# Fitting a minibinder to a bacterial stress responsive protein

The surface this binder covers is part helix, part strand and part loop, with greasy side chains lying beside charged and polar ones. It belongs to a stress responsive protein from Hyphomicrobiales, and the binder is a helical miniprotein of 66 residues.

Target sequence: MADPLLHCVFFRRKADVGDKALLALYGAFDHFVNGFDGASDFRAGPNESPEGLHRGFRDGFVIGFDSPEARDCYLEDPDHKALGARLIEMIDGGVEGLLVFDMAL

Starting binder: SEDDLLDVIAEATEENKVEAGERLYHVAKAQGFSPEETVDVIKAQGGDLMDKIADLFLYFVIVYNI

A model of the two together, with the target as the first chain:
């Protein structure tokens, strides 16, 4: 049986993106995750770690997946692709403003 | 193999560059090439079209992984 995992996404937000716009997008992610088989527990928020240790990655979210297969299906889903397209517009620096860490549990 | 990436690149044009970028993402993922390795292969072909395709590939790396 494949191990469950935590899909962690951290990013640098563009200076002109406010909390309200980001929270609205997080609501859409939460709704999608709640309806997706093998995905659960969408959690999002600002980085509250001590000053100087965040490297500019002040925002992020995590999603639980039952298996790597569930994560792969989620990432390839057209509705996830649409959510990702909305989020990329909020990220400063493209790939340099993004950190994806998938932790096997 | 790198040949699978080169096959997609050989078919790329200004008209299909978005599709080419997305296809490169899926080929690179299937073959186990990192985004950095894939960008290196694309840019090694040279030219403005390939620079655009590398940017589009990176766009899909982001979109498909967040």
């Amino acid at each position: 049986m494949a191990d469950p995992l935590l899909h962690c996404v951290f990013f640098r937000r563009k200076a002109d993106v406010g909390d309200k716009a980001l929270l609205a997008l997080y609501g859409a992610f939460d709704h999608f995750v709640n309806g997706f088989d093998g995905a659960s527990d969408f959690r999002a928020g600002p980085n509250e770690s001590p000053e100087g240790l965040h490297r500019g990655f002040r925002d992020g979210f995590v999603i639980g997946f039952d298996s790597p297969e569930a994560r792969d299906c989620y990432l390839e889903d057209p509705d996830h692709k649409a959510l990702g397209a909305r989020l990329i517009e909020m990220i400063d620096g493209g790939v340099e403003g993004l950190l994806v860490f998938d932790m096997a549990l | 193999s790198e040949d699978d990436l080169l096959d997609v690149i050989a078919e790329a044009t200004e008209e299909n560059k978005v599709e080419a970028g997305e296809r490169l993402y899926h080929v690179a993922k299937a073959q186990g090439f990192s985004p950095e390795e894939t960008v290196d292969v694309i840019k090694a072909q040279g030219g403005d079209l390939m620079d655009k395709i590398a940017d589009l590939f990176l766009y899909f790396v982001i979109v498909y992984n967040i």

All structures and binding outcomes here are computational estimates, and none has been measured.

At the start, the binder's fourth helix and final residue, Ile66, lie against target residues including Ile88, Val95 and Leu98. From its second helix, Glu22 pairs with the target's Lys81, while His26 and Lys29 reach the target's Glu76.

Each step alters the reference, meaning the best design so far. Changes always name binder residues, and they are carried forward only when the variant comes out ahead.

## Step 1: Y59N + I66M

What happens with a small amide at 59 and a flexible side chain at the tip?

Prediction: Binding is computed to be weaker. Asn59 still meets the target's Ile88, but offers less greasy surface than tyrosine. Met66 adds backbone hydrogen bonds to the target's His7 and Tyr74 and reaches Ile88 and Ile91, while giving up Val9 and Leu98. The lost packing may outweigh the gains, though either change could be responsible.

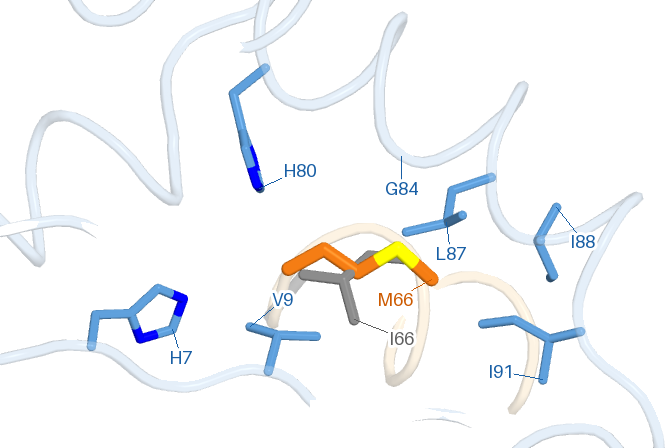
I66M near target His7, Val9, Leu87 and Ile91, with the old side chain in gray, the new one in orange and target residues in blue. Throughout, dashed lines are the polar contacts of just the one model drawn; the text follows the consensus of the predictions, so the two can differ.

## Step 2: E22S + H26M + L58I + F60Y

How does the binder fare when its second and fourth helices change together?

Prediction: The modelled interface deteriorates sharply, with no reliable placement on the target. Serine cannot reproduce Glu22's salt bridge to target Lys81, and methionine is a poor substitute for His26's hydrogen bond to Glu76. Leu58 had rested on target Val95 and Phe60 only grazed Lys81. The damage cannot be traced to any one change.

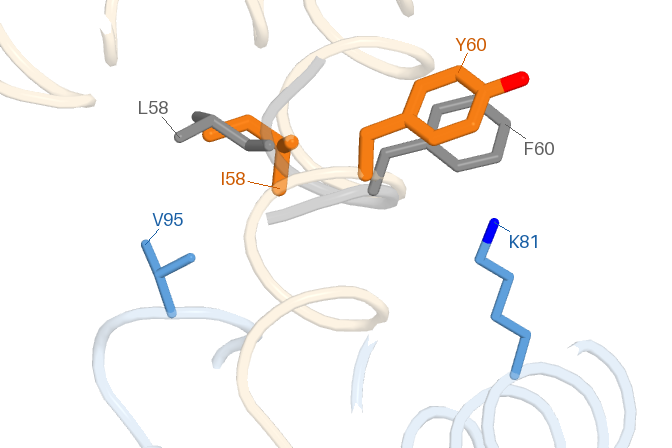
L58I + F60Y, shown with target Lys81 and Val95.

## Step 3: L58I + I62S

Can the fourth helix take an isoleucine at 58 and a serine at 62?

Prediction: This is a poorer predicted binder. Ile58 keeps the contact with target Val95. However, where Ile62 covered the target's Ile88, Gly94, Val95 and Leu98, Ser62 reaches only Ile88. The binder's Ile66 also shifts, trading Val9 for Phe29 and Phe61. A small polar residue probably leaves the greasy patch under position 62 poorly covered.

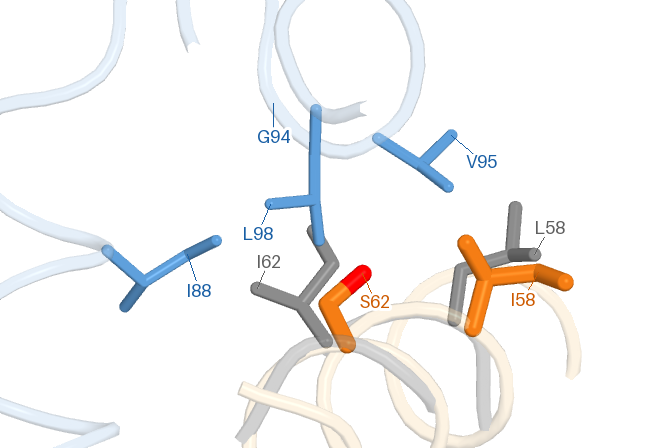
I62S + L58I beside target Ile88, Gly94, Val95 and Leu98.

## Step 4: S1G + S34T + I62M + V63L

What do longer side chains at 62 and 63 bring, alongside two loop changes?

Prediction: The modelled interface improves, and this variant becomes the reference. Met62 keeps the target contacts of isoleucine and adds Ile91. Val63 met only the target's Lys81, whereas Leu63 also spreads over Gly84, Ala85 and Ile88. Binder Tyr64 gains a hydrogen bond to Lys81, and the Ile66 backbone gains one to His7.

Meanwhile, the binder's Glu22, His26 and Lys29 lose their polar links, which suggests that broader packing can outweigh them. Positions 1 and 34 make no steady contact, so the pair at 62 and 63 is the likely source of the gain.

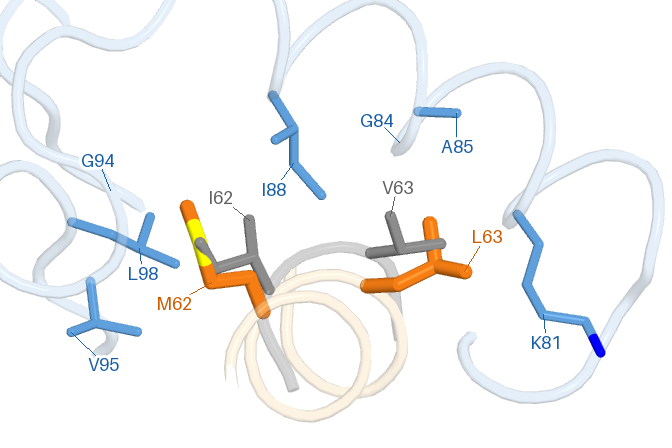
I62M + V63L against target Lys81, Ala85, Ile88, Val95 and Leu98.

## Step 5: E22H + L58R + M62Y + N65Q

Is there a place for arginine and tyrosine on the fourth helix?

Prediction: The variant falls far behind in the prediction and has no trustworthy pose. Arg58 puts a charge where leucine met the target's Val95, and Tyr62 puts a rigid ring where methionine lay among Ile88, Ile91 and Leu98. Both are plausible causes, more so than the changes at 22 and 65, which had only brushed the target.

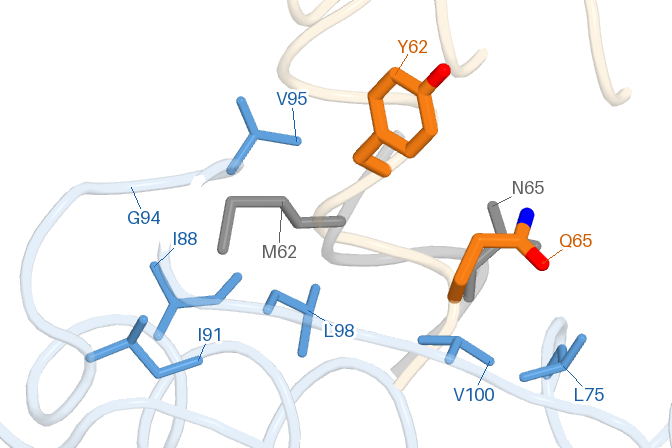
M62Y + N65Q with target Leu75, Ile88, Ile91, Leu98 and Val100.

## Step 6: E22M + M62R + L63F + I66V

What if 62 turns positive, 63 turns aromatic, 66 shrinks and 22 loses its charge?

Prediction: Computed binding is much weaker, and the model cannot dock the binder with confidence. Arginine is long like Met62, but the hydrophobic target patch around Val95 and Leu98 offers its charge no partner. Phe63 and Val66 also reshape side chains that lay on target Gly84, so the blame may be shared.

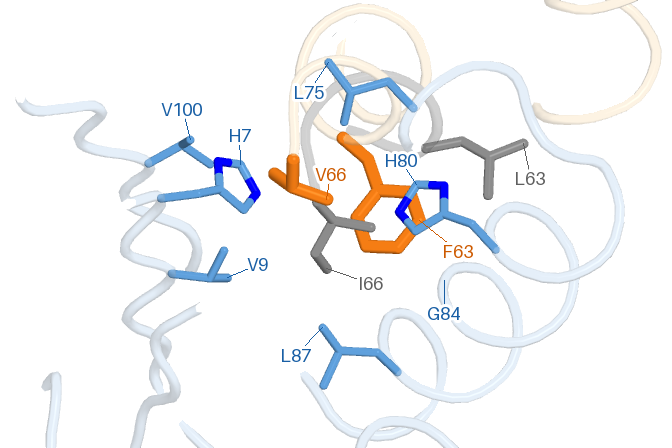
I66V + L63F, drawn with target His7, Val9, His80, Gly84 and Leu87.

## Step 7: K29Q + L63F

How does phenylalanine at 63 do with just one accompanying change?

Prediction: It comes out far behind the reference in the prediction. Lys29 had only a marginal contact with target Glu76, and Gln29 has no steady one, which points toward position 63. Phe63 retains the target's Lys81, Ala85 and Ile88 but loses Gly84. Glycine leaves a shallow dip on a helix, and the ring may fit it less well than leucine does.

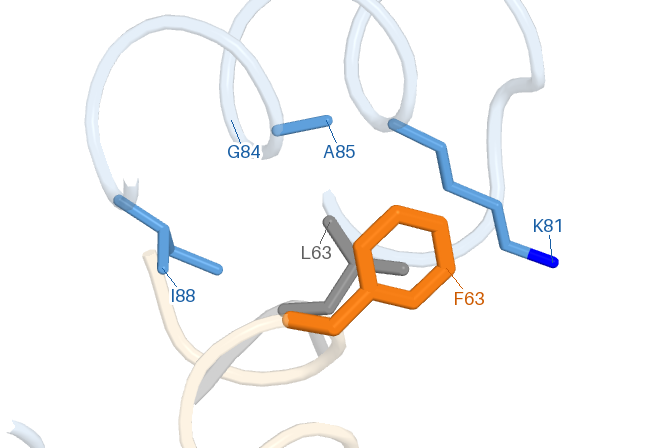
L63F over target Lys81, Gly84, Ala85 and Ile88.

## Step 8: H26R + I66T

What comes of arginine on the second helix and threonine at the tip?

Prediction: The pair is computed to be unfavorable. His26 barely reached the target's Glu76, while Arg26 forms a salt bridge with it, but also approaches the like charge of Lys81. Thr66 keeps target Leu87 and Leu98, losing Gly84 and the backbone hydrogen bond to His7. Repulsion, a less greasy tip, or both may outweigh the new bridge.

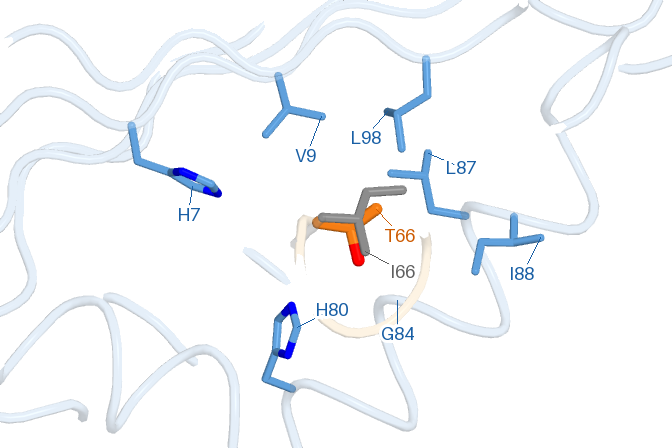
I66T among target His7, Gly84, Leu87 and Leu98.

## Step 9: K17A + Y25R

Does it matter if the second helix drops one positive charge and gains another?

Prediction: Predicted binding is stronger, and both changes join the reference. Neither position holds a steady target contact before or after. The only shift is at binder Ile66, which trades the target's Gly84 for Ile88. An indirect effect on the binder's fold is possible, but the contacts do not explain the gain.

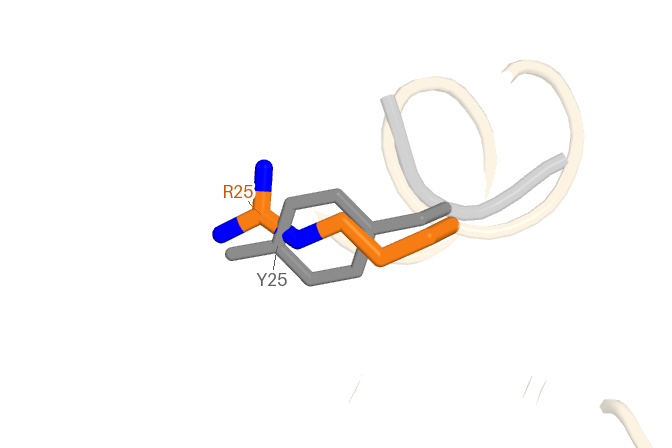
Y25R, with no target residue near enough to draw.

## Step 10: L58M + Y59E + L63I + N65M

How does the fourth helix respond to two methionines, a glutamate and an isoleucine?

Prediction: The modelled interface deteriorates. Positions 58, 59 and 63 keep their target partners, and Met65 turns a glancing approach into packing on Val100 and a backbone hydrogen bond to His7. Binder Glu22 also regains its bridge to Lys81. Yet Glu59 sets a charge against the target's greasy Ile88, Tyr64 loses its hydrogen bond to Lys81, and Ile66 leaves Ile88. The kind of contact seems to matter as much as its presence.

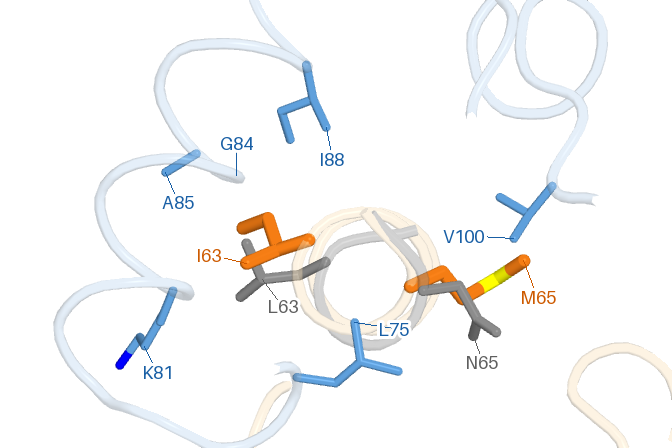
L63I + N65M alongside target Leu75, Lys81, Ile88 and Val100.

## Step 11: E2I + V18K

What follows from removing a charge at 2 and adding one at 18?

Prediction: The computed outcome is about the same, so the reference stays. Neither the old nor the new side chains engage the target steadily, which fits the lack of effect.

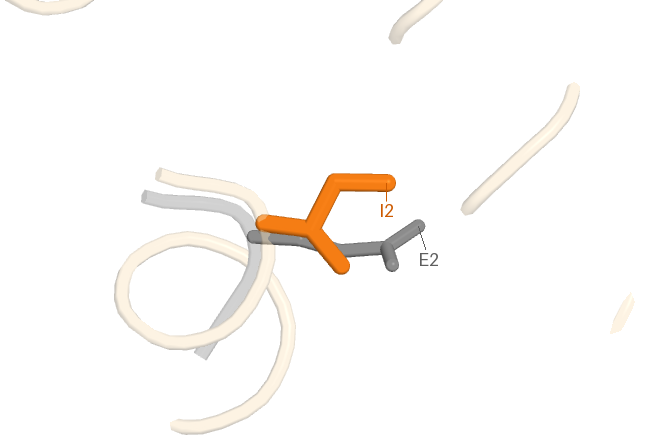
E2I, with no target residue within drawing range.

## Step 12: L58K + L63A

Can lysine and alanine stand in for two leucines?

Prediction: The result is a far poorer predicted binder, with no dependable pose. Alanine has only a methyl group to offer where Leu63 spanned the target's Lys81, Gly84, Ala85 and Ile88. Lys58 brings a charge to the spot facing Val95. Both probably cost hydrophobic packing, though their effects cannot be separated.

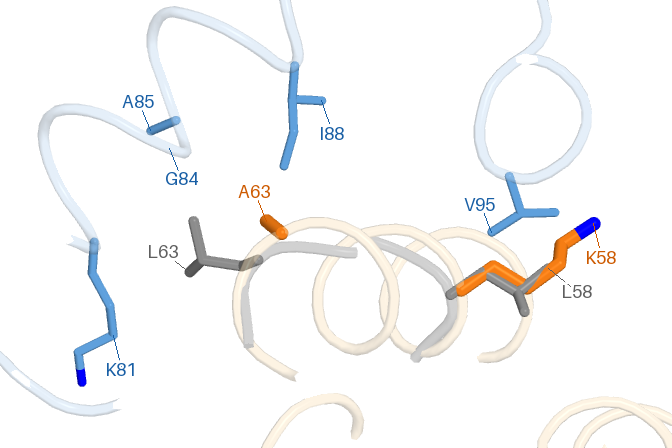
L63A + L58K laid onto the reference pose, with target Lys81, Ala85, Ile88 and Val95.

## Step 13: L58Q + Y59F + L63P + Y64H

What happens when the fourth helix takes glutamine, proline and two different rings?

Prediction: Predicted binding weakens greatly, and the binder's position becomes uncertain. Proline lacks the backbone hydrogen a helix relies on, so Pro63 may distort the binding segment itself. Gln58 also makes the partner of target Val95 polar, and His64 replaces the tyrosine that lay on Glu76 and hydrogen-bonded to Lys81. The milder Y59F cannot be judged in this company.

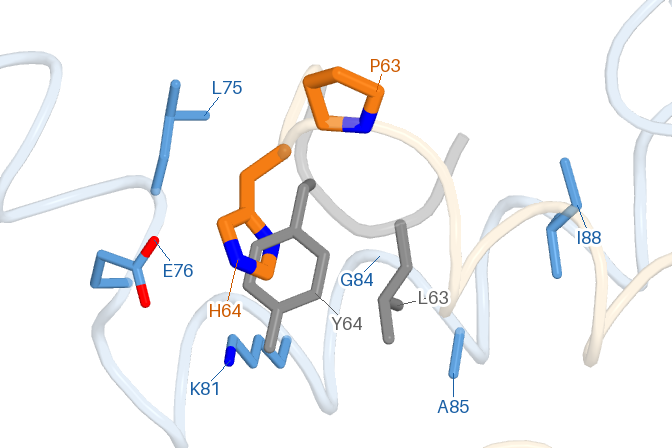
Y64H + L63P near target Glu76, Lys81, Gly84 and Ile88.

## Step 14: V18K + V27A + Q31N + E36K

Do changes spread over the second and third helices move the outcome?

Prediction: The variant is roughly level with the reference in the prediction, and is not kept. None of these positions has a lasting target contact. Binder Ile66 picks up the target's Phe29 without apparent benefit.

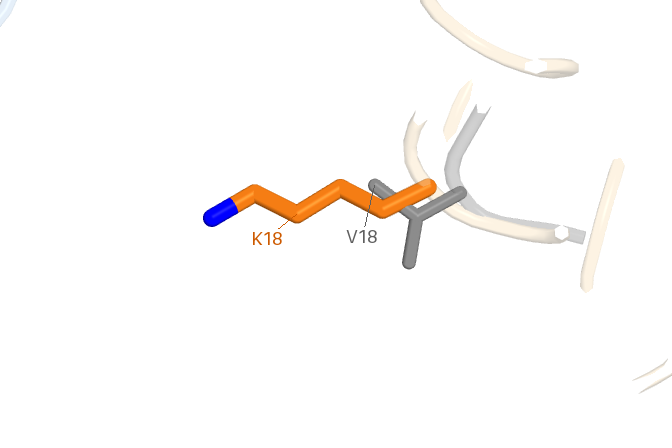
V18K, with no target residue close enough to show.

## Step 15: I9L + D48E + M62I + L63V

What if 62 and 63 return to their starting residues, with two conservative changes elsewhere?

Prediction: The modelled interface deteriorates. Ile62 no longer reaches the target's Ile91, and Val63 loses Ala85. The hydrogen bonds from binder Tyr64 to Lys81 and from Ile66 to His7 disappear, although Asn65 now bonds to His7 and Glu22 regains its bridge. Since positions 9 and 48 make no steady contact, this supports Met62 and Leu63 as a pair, without showing which matters more.

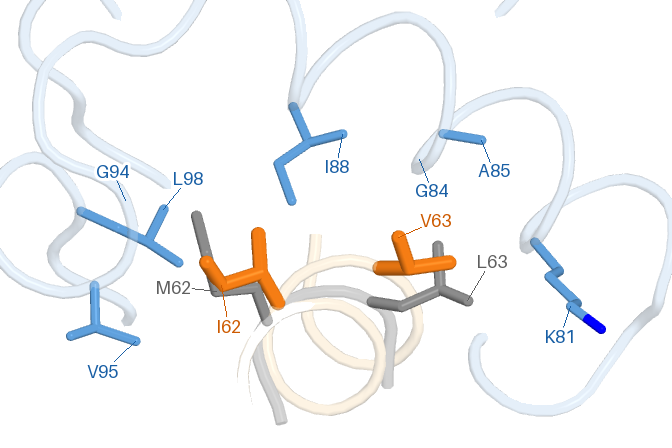
M62I + L63V facing target Lys81, Ala85, Ile88, Val95 and Leu98.

## Step 16: L58F + Y59M + L63M + N65S

How does a different set of hydrophobic side chains do, with serine at 65?

Prediction: It comes out behind in the prediction. Phe58 still rests on target Val95 and Ser65 remains marginal, but Met59 only skims Ile88 and Met63 misses Gly84. Binder Tyr64 loses its hydrogen bond, and Ile66 moves off Ile88 onto Phe29 and Phe61. Glu22's bridge to Lys81 returns, apparently without making up for the thinner coverage of the target helix.

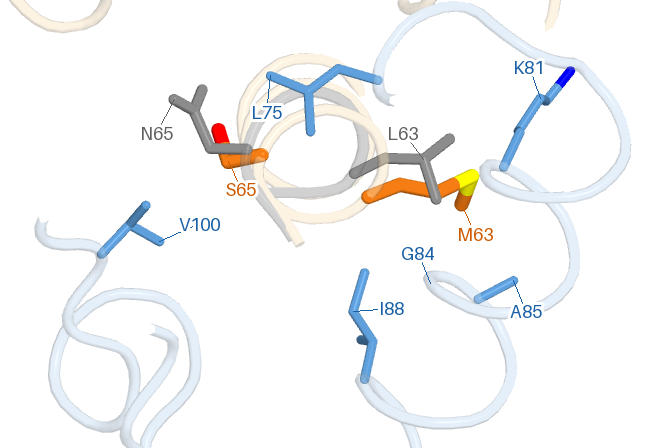
L63M + N65S with target Lys81, Gly84, Ile88 and Val100.

## Step 17: E2I + A10E

Does moving a negative charge along the first helix make a difference?

Prediction: Computed binding is essentially unchanged, and the reference stands. Neither position contacts the target steadily. Binder Ile66 regains the target's Gly84, to no clear effect.

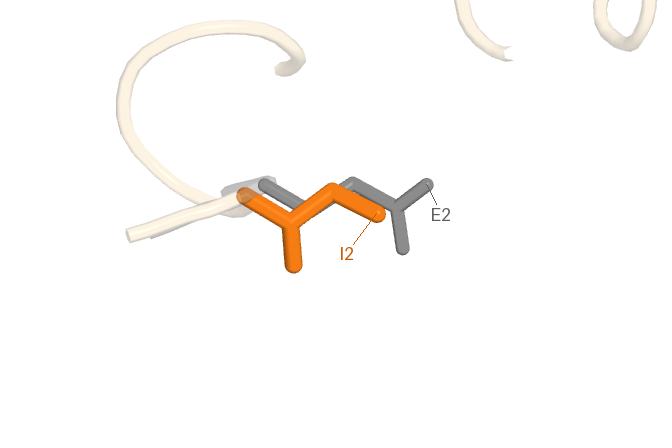
E2I, with no target residue nearby to display.

## The resulting design

The best design is the one from step 9, carrying S1G + K17A + Y25R + S34T + I62M + V63L. It is a far better predicted binder than the start, with a confidently modelled interface.

Final binder: GEDDLLDVIAEATEENAVEAGERLRHVAKAQGFTPEETVDVIKAQGGDLMDKIADLFLYFVMLYNI

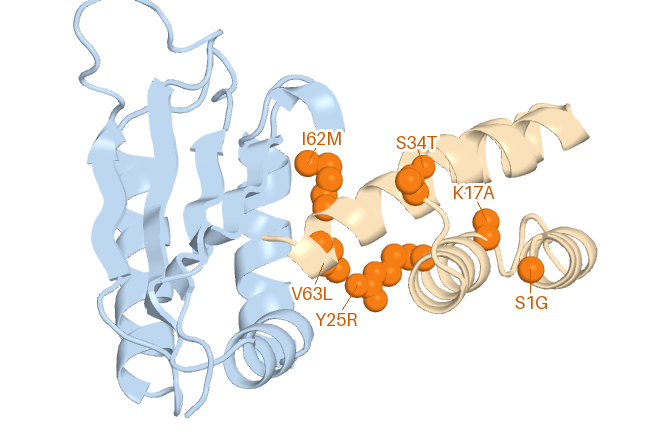
The whole complex, with the target in pale blue, the binder in pale orange and side chains that differ from the start as orange spheres.

## What this target wants

The predictions favor a hydrophobic face at the end of the binder's fourth helix. Position 62 does best with a long, flexible side chain, methionine, spanning the target's Ile88, Ile91, Gly94, Val95 and Leu98. Beside it, leucine at 63 fits across Lys81, Gly84, Ala85 and Ile88.

Around that pair, the favored design keeps Leu58 on target Val95 and Tyr59 on Ile88. Tyr64 lies against Glu76 and Lys81, hydrogen-bonding to the latter. Ile66 packs on Leu87, Ile88 and Leu98 while its backbone bonds to His7. These residues were only ever changed in combination, so their individual worth is less certain.

The predictions disfavor variants with charged or small polar residues at 58, 59, 62 or 66, rings at 62 or 63, and alanine or proline at 63. Salt bridges from the second helix appear dispensable, and changes away from the interface are mostly neutral, with K17A + Y25R the unexplained exception. Close, greasy coverage around the target's Ile88 is what the predictions favor most consistently.